# Fitting an antibody to the strands and loops of a DUF2283 protein

A phenylalanine on one strand of the target lay where two antibody loops met, with an isoleucine, a tyrosine and a leucine gathered around its ring. The target was the DUF2283 domain-containing protein from Faecalibaculum rodentium, possibly just one domain of it, and the binder was an antibody Fv.

Target sequence: MLSIKNPKIDYDSTYDVLYVRLNDSTNVYGDEEPDNLVFFRDLDTDEFVGITIMDYLHMLKTGDSRLSSVPANIDLSAINKSLNLRA

Starting Fv: VH: EVQLLESGPGLVKPSQTLSLTCTVSGGSISRGIYDWSWIRQHPGKGLEWIGYIFPRRGTDYNPSLKSRVAMSVDTSKNQFSLTLSSVTAADTAVYYCARRIPLFRTFDIWGQGTLVTVSS VL: DIQMTQSPSSLSASVGDRVTIACRASQSISNSLNWYQQKPGKAPKLLIYAASSLHSGVPSRFSGSGSGTDFTLTISSVRPEDFATYFCQQDYTYPATFGQGTKVDIK

Predicted starting complex, target first:
């Protein structure tokens, strides 16, 4: 069960990158698949730590299918509202 | 295990360009996973961030150095580099390369550092 | 730029003492503050990120607290290997900036 208790969200409008962090482990590895989506997981437990999404607003506007790879328990619609971002 | 190692000349004359290279081992420089940075430490003083390089997105530099600094990446050699032009004695420092985890906004892996002395 | 001010600039402690180091930001940085330890001739090592979270492998005698502008690093019982210089660093906004350091010496 993935727990999302206090997600930390950051959007870099200069480079169009969304960062979403779900736990605080810095003992992590990253895996980019598909391109532009980097999944970070704990090295020991393999628990999901967070995601980096490059070209985020561009992907929203074009309906890029890579966004379907974002875990369902990350509410992109709520994130977009809180950041005032539109597809 | 990822390791970073700085290399370059330890002595540079005033008005010349300082050039340093950071070699990454035990992992690959991939666009978009990590940010890469140069940080320097003046003798007996604190640390000064020089800039970030985002392999596929570009660079951001400390405004205090922006007119003299350039950073680049060579993914085929698994290296990133720093140049600092028109150096003076004030640029004498230990130069570190470092990896930053963007999710945590922290420098989690540092090189051992290389002393660069600017002297006639 | 956000100025980071550490106090004290140096202190002396005996093994077993509680050591407290302060860091103040010139404007709010939320909890976006890191602490590093540096021994002579060595690179800094990450101790604490996000003001209070320990980096993997850091002993539990280290702790961090604070948010906004006022932050503290505490060593609950100083060990011989803890005599070093400590730096705070913000990554809330560009440019990333560091405190001037606090040297912890053996008394």
């Amino acid at each position: 069960m993935l727990s999302i208790k206090n997600p930390k969200i950051d959007y870099d409008s200069t480079y169009d990158v969304l960062y979403v962090r779900l736990n605080d482990s810095t003992n992590v590895y990253g895996d980019e698949e598909p391109d532009n989506l980097v999944f970070f997981r704990d090295l020991d437990t393999d628990e999901f730590v967070g995601i980096t999404i490059m070209d985020y607003l561009h992907m929203l506007k074009t309906g890029d299918s890579r966004l379907s790879s974002v875990p369902a328990n990350i509410d992109l619609s709520a994130i977009n509202k809180s950041l005032n971002l539109r597809a | 295990e990822v390791q970073l190692l700085e290399s370059g000349p330890g002595l540079v004359k005033p008005s010349q360009t300082l050039s340093l290279t950071c070699t990454v081992s035990g992992g690959s420089i991939s666009r978009g996973i990590y940010d890469w940075s140069w940080i320097r430490q003046h003798p007996g003083k604190g640390l000064e961030w020089i800039g970030y390089i985002f392999p596929r997105r570009g660079t951001d530099y400390n405004p205090s150095l922006k007119s003299r600094v350039a950073m680049s990446v060579d993914t085929s050699k698994n290296q990133f580099s720093l140049t600092l032009s028109s150096v003076t004695a004030a640029d004498t420092a230990v130069y570190y390369c470092a990896r930053r985890i963007p999710l945590f906004r922290t420098f989690d892996i540092w090189g051992q550092g290389t002393l660069v002395t600017v002297s006639s | 730029d956000i100025q980071m001010t550490q106090s004290p600039s140096s202190l002396s402690a005996s093994v077993g003492d509680r050591v407290t180091i302060a860091c103040r930001a010139s404007q709010s940085i939320s909890n976006s503050l890191n602490w590093y330890q540096q021994k002579p001739g060595k690179a800094p090592k990450l101790l604490i990120y996000a003001a209070s979270s320990l980096h993997s492998g850091v002993p539990s005698r280290f702790s961090g607290s604070g948010s906004g502008t006022d932050f503290t690093l505490t060593i609950s019982s100083v060990r011989p290997e803890d005599f070093a210089t400590y730096f705070c660093q913000q990554d809330y906004t560009y440019p990333a900036t560091f405190g001037q350091g606090t040297k912890v010496d053996i008394k």

All structures and outcomes here were computed, not measured in an experiment. Antibody residues are labelled VH or VL and numbered sequentially along each chain.

That phenylalanine was target F40, and its neighbors were VH I33, Y34 and L103. Elsewhere, CDR-H2 met target Y15, CDR-H3 covered target Y19 and R21, and VL touched the target loop around D24 and T26. Each mutant was made from, and compared with, the best design so far, called the baseline.

## 1. VH L103V and VL Y49L

VH L103 in CDR-H3 lay against target Y19, R21, F40 and G50, with a backbone hydrogen bond to R21. Framework residue VL Y49 touched target D24 and T26 and hydrogen-bonded to the D24 backbone.

Predicted binding was weaker. Valine kept only target Y19 and R21, leucine kept only T26, and both hydrogen bonds disappeared. Either smaller side chain may have fallen short of its partners.

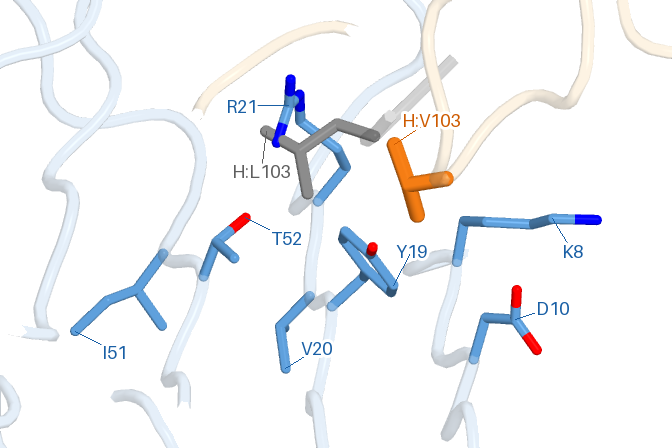
VH L103V is shown with the old side chain in gray, the new one in orange, and target residues including Y19 and R21 in blue. In every panel, a dashed line is a polar contact in that particular model; the description keeps to bonds found in a majority of the models.

## 2. VH F54L and VH I101F

VH F54 in CDR-H2 rested on target Y15, while VH I101 in CDR-H3 only grazed target T26 and V28.

This mutant outperformed the start in silico and became the baseline. Leucine still met target Y15, and the new phenylalanine reached target V28 and F40. A larger ring filling that hydrophobic patch is a plausible explanation, though neither substitution was tested alone.

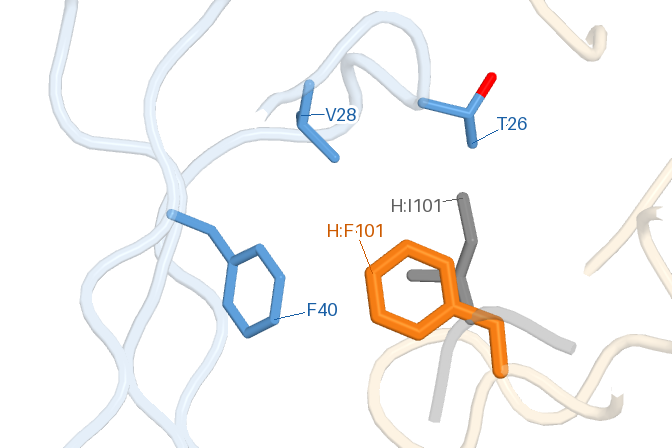
VH I101F appears beside target T26, V28 and F40.

## 3. VH I33L and VH G58D

In CDR-H1, VH I33 contacted target V38, F40 and M54. VH G58 in CDR-H2 brushed target Y15.

The calculation strongly disfavored the pair. It yielded no reliable bound structure, so the cause was unclear. Leucine may have fitted differently, or the loop may have needed glycine's backbone freedom.

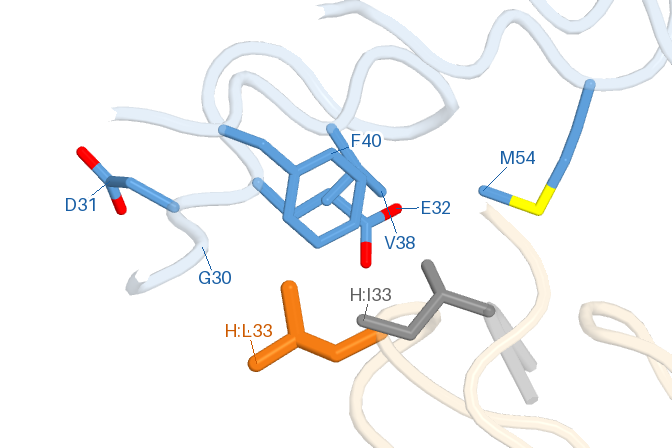
VH I33L is drawn with target E32, V38, F40 and M54.

## 4. VH R57K and VH F104I

VH R57 in CDR-H2 lay along target Y15, V17 and M54, and VH F104 in CDR-H3 covered target R21, S25 and T26.

The mutant was expected to be a much weaker binder, and its position on the target was uncertain. Lysine preserves charge and isoleucine preserves hydrophobicity, but each gives up a flat group, so shape may have mattered.

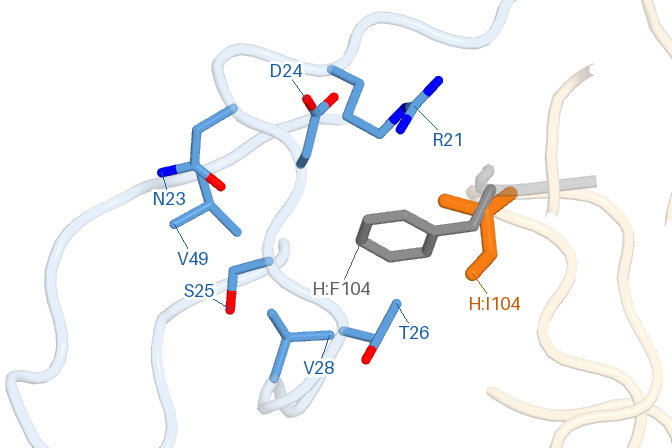
VH F104I is shown near target R21, D24, S25 and T26.

## 5. VH R57V and VH P102W

Here VH R57, the neighbor of target Y15, V17 and M54, changed along with VH P102, which sat on target Y19.

Predicted binding was far weaker, and no dependable complex emerged. Valine lacks arginine's reach, while tryptophan adds bulk and removes proline's constraint on CDR-H3. Either could have spoiled the fit.

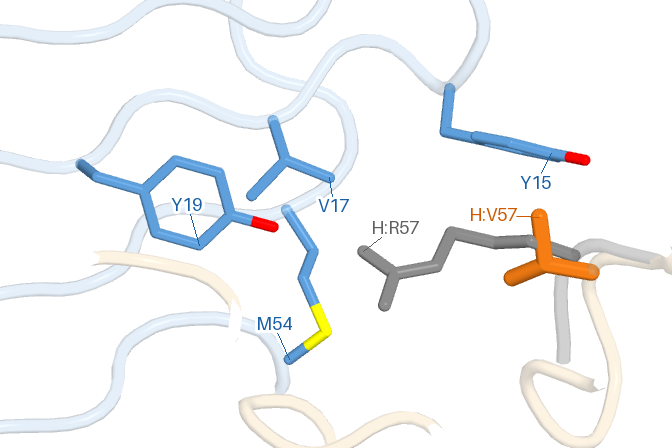
VH R57V is laid onto the earlier design's pose beside target Y15, V17, Y19 and M54.

## 6. VH F101T and VH L103V

Both original residues touched target F40. VH F101 also met target V28, and VH L103 met target Y19 and R21.

The pair underperformed badly in silico and could not be placed with confidence. Shrinking both side chains probably stripped too much hydrophobic surface from CDR-H3.

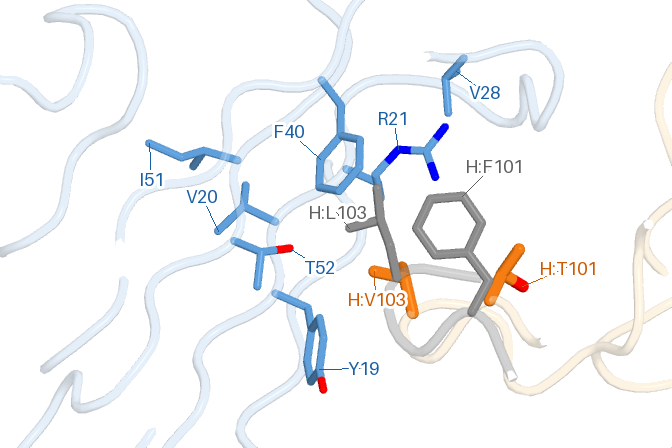
VH F101T and L103V appear with target Y19, R21, V28 and F40.

## 7. VH I33E and VH L54M

VH I33 sat against target V38, F40 and M54, and VH L54 against target Y15.

The calculation favored this mutant, and both substitutions were carried forward. Methionine stayed on target Y15. Glutamate kept target V38 and F40 but came close to the like charge of target E32, which lost a salt bridge to VH R31. Flexible methionine may have fitted better, but the contacts did not explain the gain.

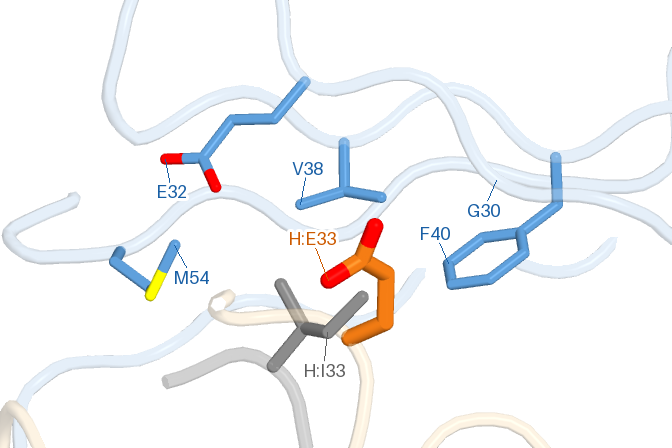
VH I33E is shown among target E32, V38, F40 and M54.

## 8. VH P102G and VL H55Q

VH P102 leaned on target Y19, and VL H55 in CDR-L2 hydrogen-bonded to target T26.

Together, the substitutions were expected to hurt considerably. Glutamine preserved the hydrogen bond, whereas glycine hardly reached target Y19. Neighboring VL S56 also lost contacts with target T26 and N27. Removing proline's packing and stiffness may have contributed, though this pair could not apportion the loss.

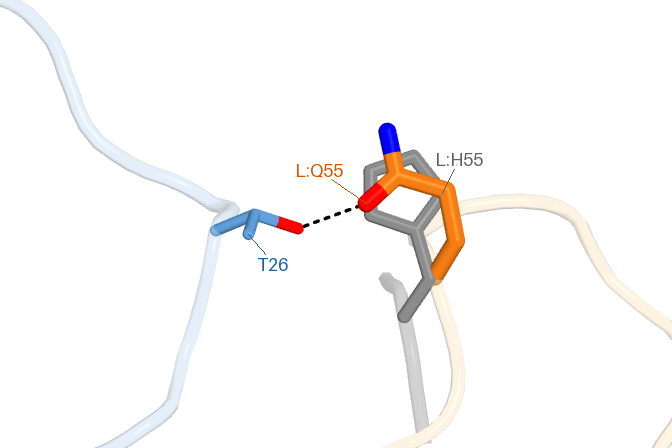
VL H55Q is drawn next to target T26.

## 9. VH Y34H and VL S53G

VH Y34 in CDR-H1 now only skimmed target F40, as VL S53 in CDR-L2 did target D24.

Predicted binding was essentially unchanged, and the baseline was retained. Neither new residue made a lasting contact, which suggests that both positions were peripheral.

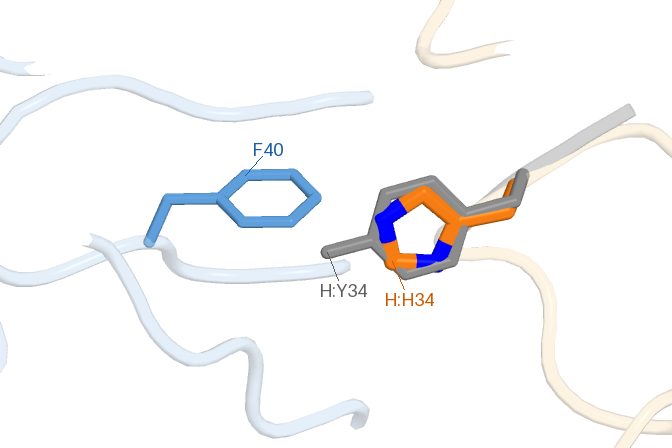
VH Y34H appears with target F40.

## 10. VH R105N and VL Y49N

VH R105 in CDR-H3 formed a salt bridge with target D10. VL Y49 touched target T26 and hydrogen-bonded to the D24 backbone.

This mutant underperformed in silico. VL N49 kept both interactions, but neutral VH N105 let go of the target, and VH D60 lost its hydrogen bond to target Y15. The missing charge pair was one possible cause, and the missing tyrosine ring another.

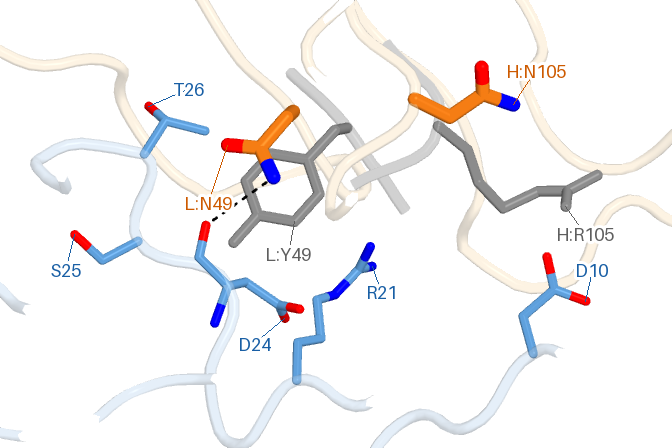
VL Y49N and VH R105N are shown with target D10, R21, D24 and T26.

## 11. VH F104Y

The ring of VH F104 nestled against target R21, D24, S25 and T26.

Adding a hydroxyl made predicted binding much weaker. Tyrosine kept those neighbors and even gained a hydrogen bond to the target S25 backbone, so the contacts offered no explanation. Perhaps crowding, or stripping water from the hydroxyl, cost more than the bond returned.

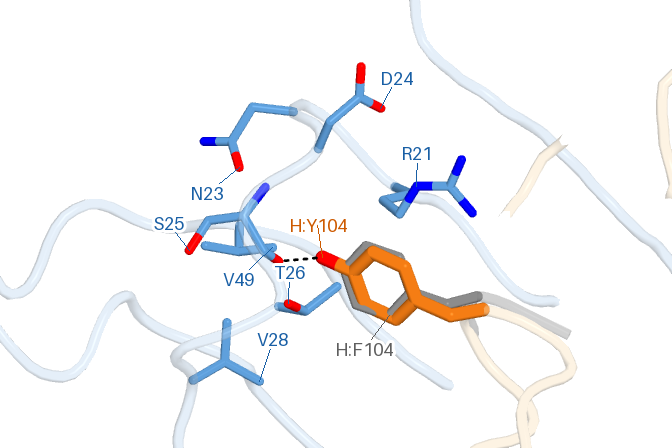
VH F104Y is drawn among target R21, D24, S25, T26 and V49.

## 12. VL S32Y

VL S32 in CDR-L1 had no persistent contact with the target.

The substitution was expected to help, and it joined the baseline. Tyrosine made no persistent contact either. It may have supported nearby antibody loops, but nothing at the interface accounted for the improvement.

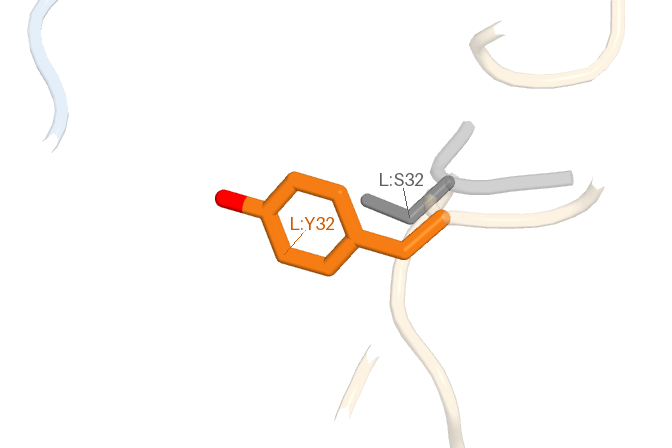
VL S32Y is shown with no target residue close enough to draw.

## 13. VH M54L and VL H55Q

VH M54 rested against target Y15, while VL H55 hydrogen-bonded to target T26.

The calculation disfavored the combination. Leucine still touched target Y15, and glutamine both bonded to and pressed against target T26. With those partners retained, the reason was not evident.

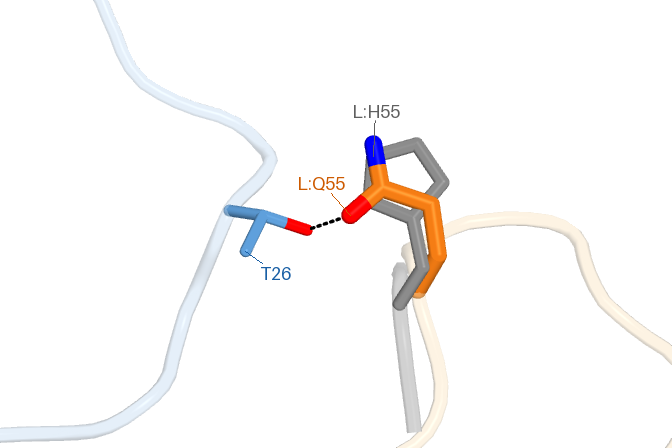
VL H55Q appears beside target T26.

## 14. VL H55Q

This time VL H55, the hydrogen-bond partner of target T26, changed alone.

The result was expected to be a weaker binder. The bond survived, but VL S56 no longer lay against target N27, hinting at a disturbed loop fit. Glutamine could therefore explain mutant 13 without any harm from VH M54L. The larger loss in mutant 8, on an earlier baseline, suggested an added cost from VH P102G.

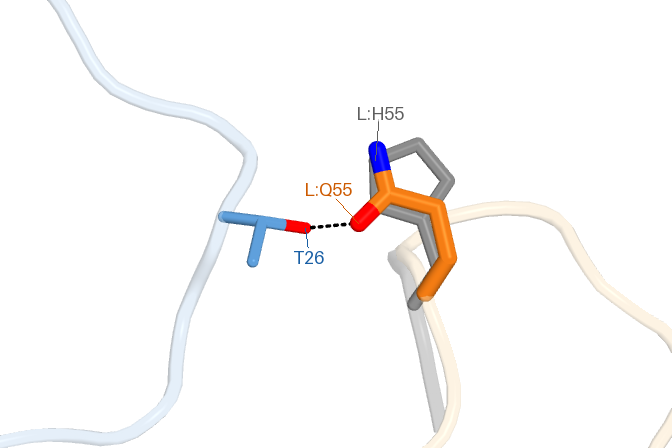
The lone substitution VL H55Q is shown with target T26.

## 15. VH G32L and VH R105K

VH G32 in CDR-H1 lightly touched target E32 and M54, and VH R105 paired with target D10.

In silico, the mutant underperformed by a wide margin. Lysine kept the salt bridge and leucine reached target E32, V38 and M54, yet VL H55 and S56 each lost a hydrogen bond to target T26. Extra bulk in CDR-H1 or a shorter charge pair may have strained the fit elsewhere.

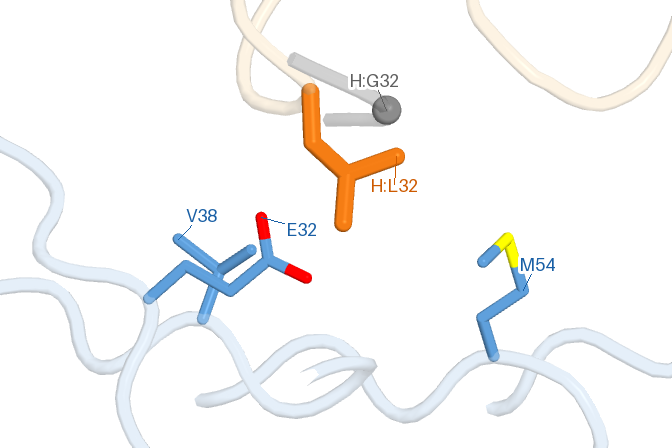
VH G32L is drawn against target E32, V38 and M54.

## 16. VH Y34F and VH R57E

VH Y34 made only glancing contact with target F40, while VH R57 stretched across target Y15 and V17.

Predicted binding became far weaker. Phenylalanine had no stable partner. Glutamate kept target Y15 but lost V17 and approached the negative charge of target D55. Since VH position 34 had tolerated histidine, the charge reversal seemed the likelier cause.

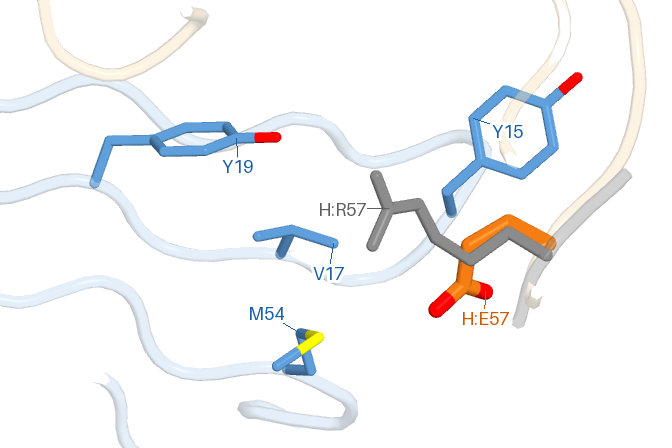
VH R57E appears near target Y15, V17, Y19 and M54.

## 17. VL Y49Q

VL Y49 lay on target T26 and hydrogen-bonded to the backbone of target D24.

This substitution was strongly disfavored by the calculation, although glutamine preserved both interactions. Tyrosine's broad, rigid ring probably supplied something more than those contacts revealed. That would also fit the losses in the paired mutants carrying leucine or asparagine here.

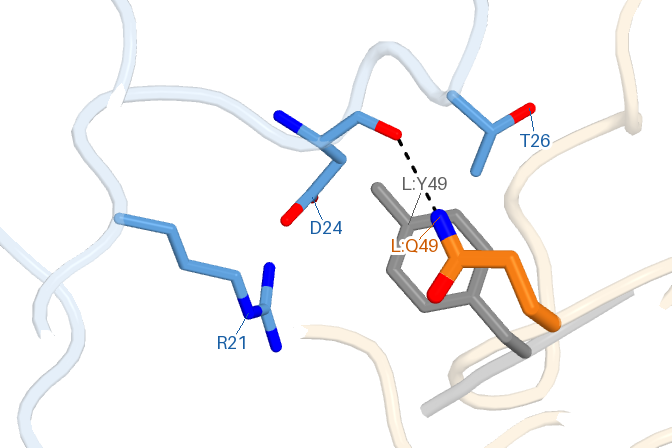
VL Y49Q is shown beside target R21, D24 and T26.

## 18. VH R31G and VH G32L

In CDR-H1, VH R31 hydrogen-bonded to the backbone of target G30, and VH G32 grazed target E32 and M54.

The pair was expected to hurt greatly. The hydrogen bond vanished, leucine met target V38, and the antibody shifted, parting VH E33 from target V38 and VH F101 from target V28. Both mutants with VH G32L fared poorly, suggesting little room there, though it was never tested alone.

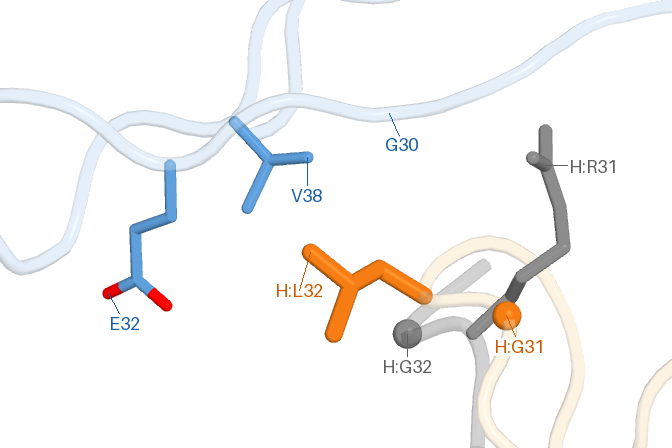
VH R31G and G32L are drawn with target G30, E32 and V38, with the old binder laid onto the new pose.

## The final design

The best design was mutant 12, carrying VH I33E, F54M and I101F together with VL S32Y. Its predicted binding was far stronger than that of the start, and its interface was modelled with confidence.

Final Fv: VH: EVQLLESGPGLVKPSQTLSLTCTVSGGSISRGEYDWSWIRQHPGKGLEWIGYIMPRRGTDYNPSLKSRVAMSVDTSKNQFSLTLSSVTAADTAVYYCARRFPLFRTFDIWGQGTLVTVSS VL: DIQMTQSPSSLSASVGDRVTIACRASQSISNYLNWYQQKPGKAPKLLIYAASSLHSGVPSRFSGSGSGTDFTLTISSVRPEDFATYFCQQDYTYPATFGQGTKVDIK

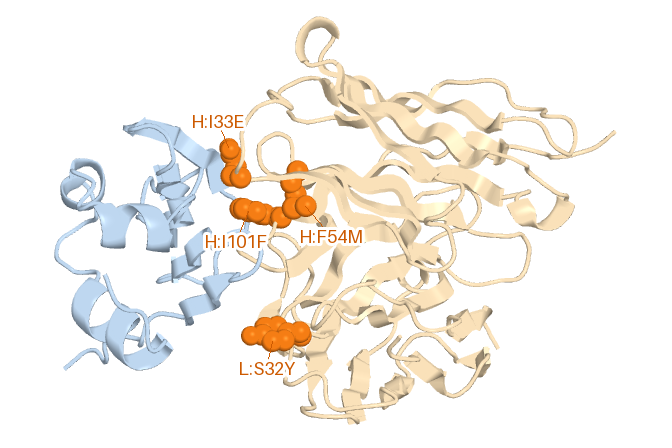
The final complex is shown with the target in pale blue, the binder in pale orange, and side chains that differ from the start as orange spheres.

## What this target wants from a binder

The predictions favored a hydrophobic CDR-H3, with phenylalanine at VH 101 over target V28 and F40, proline at VH 102 on target Y19, and leucine at VH 103 across target Y19, R21 and F40. At VH 104, beside the target loop, they clearly preferred phenylalanine to tyrosine.

Around this core, the favored design kept arginines at VH 105 and 56 for target D10 and E32, and at VH 57 along target Y15 and V17. Target Y15 also met VH M54 and D60. The loop from target D24 to N27 was held by VL Y49, H55 and S56, and single substitutions supported keeping both rings. VH E33 and M54 were favored only as a pair, and VL Y32 without any direct contact.

The calculations generally disfavored mutants that shrank the CDR-H3 side chains, added bulk at VH 32, or replaced arginine at VH 57 or 105, although that evidence came from paired substitutions. Along the target loop, they argued against trading a well-fitted ring for another side chain merely because it could make a hydrogen bond.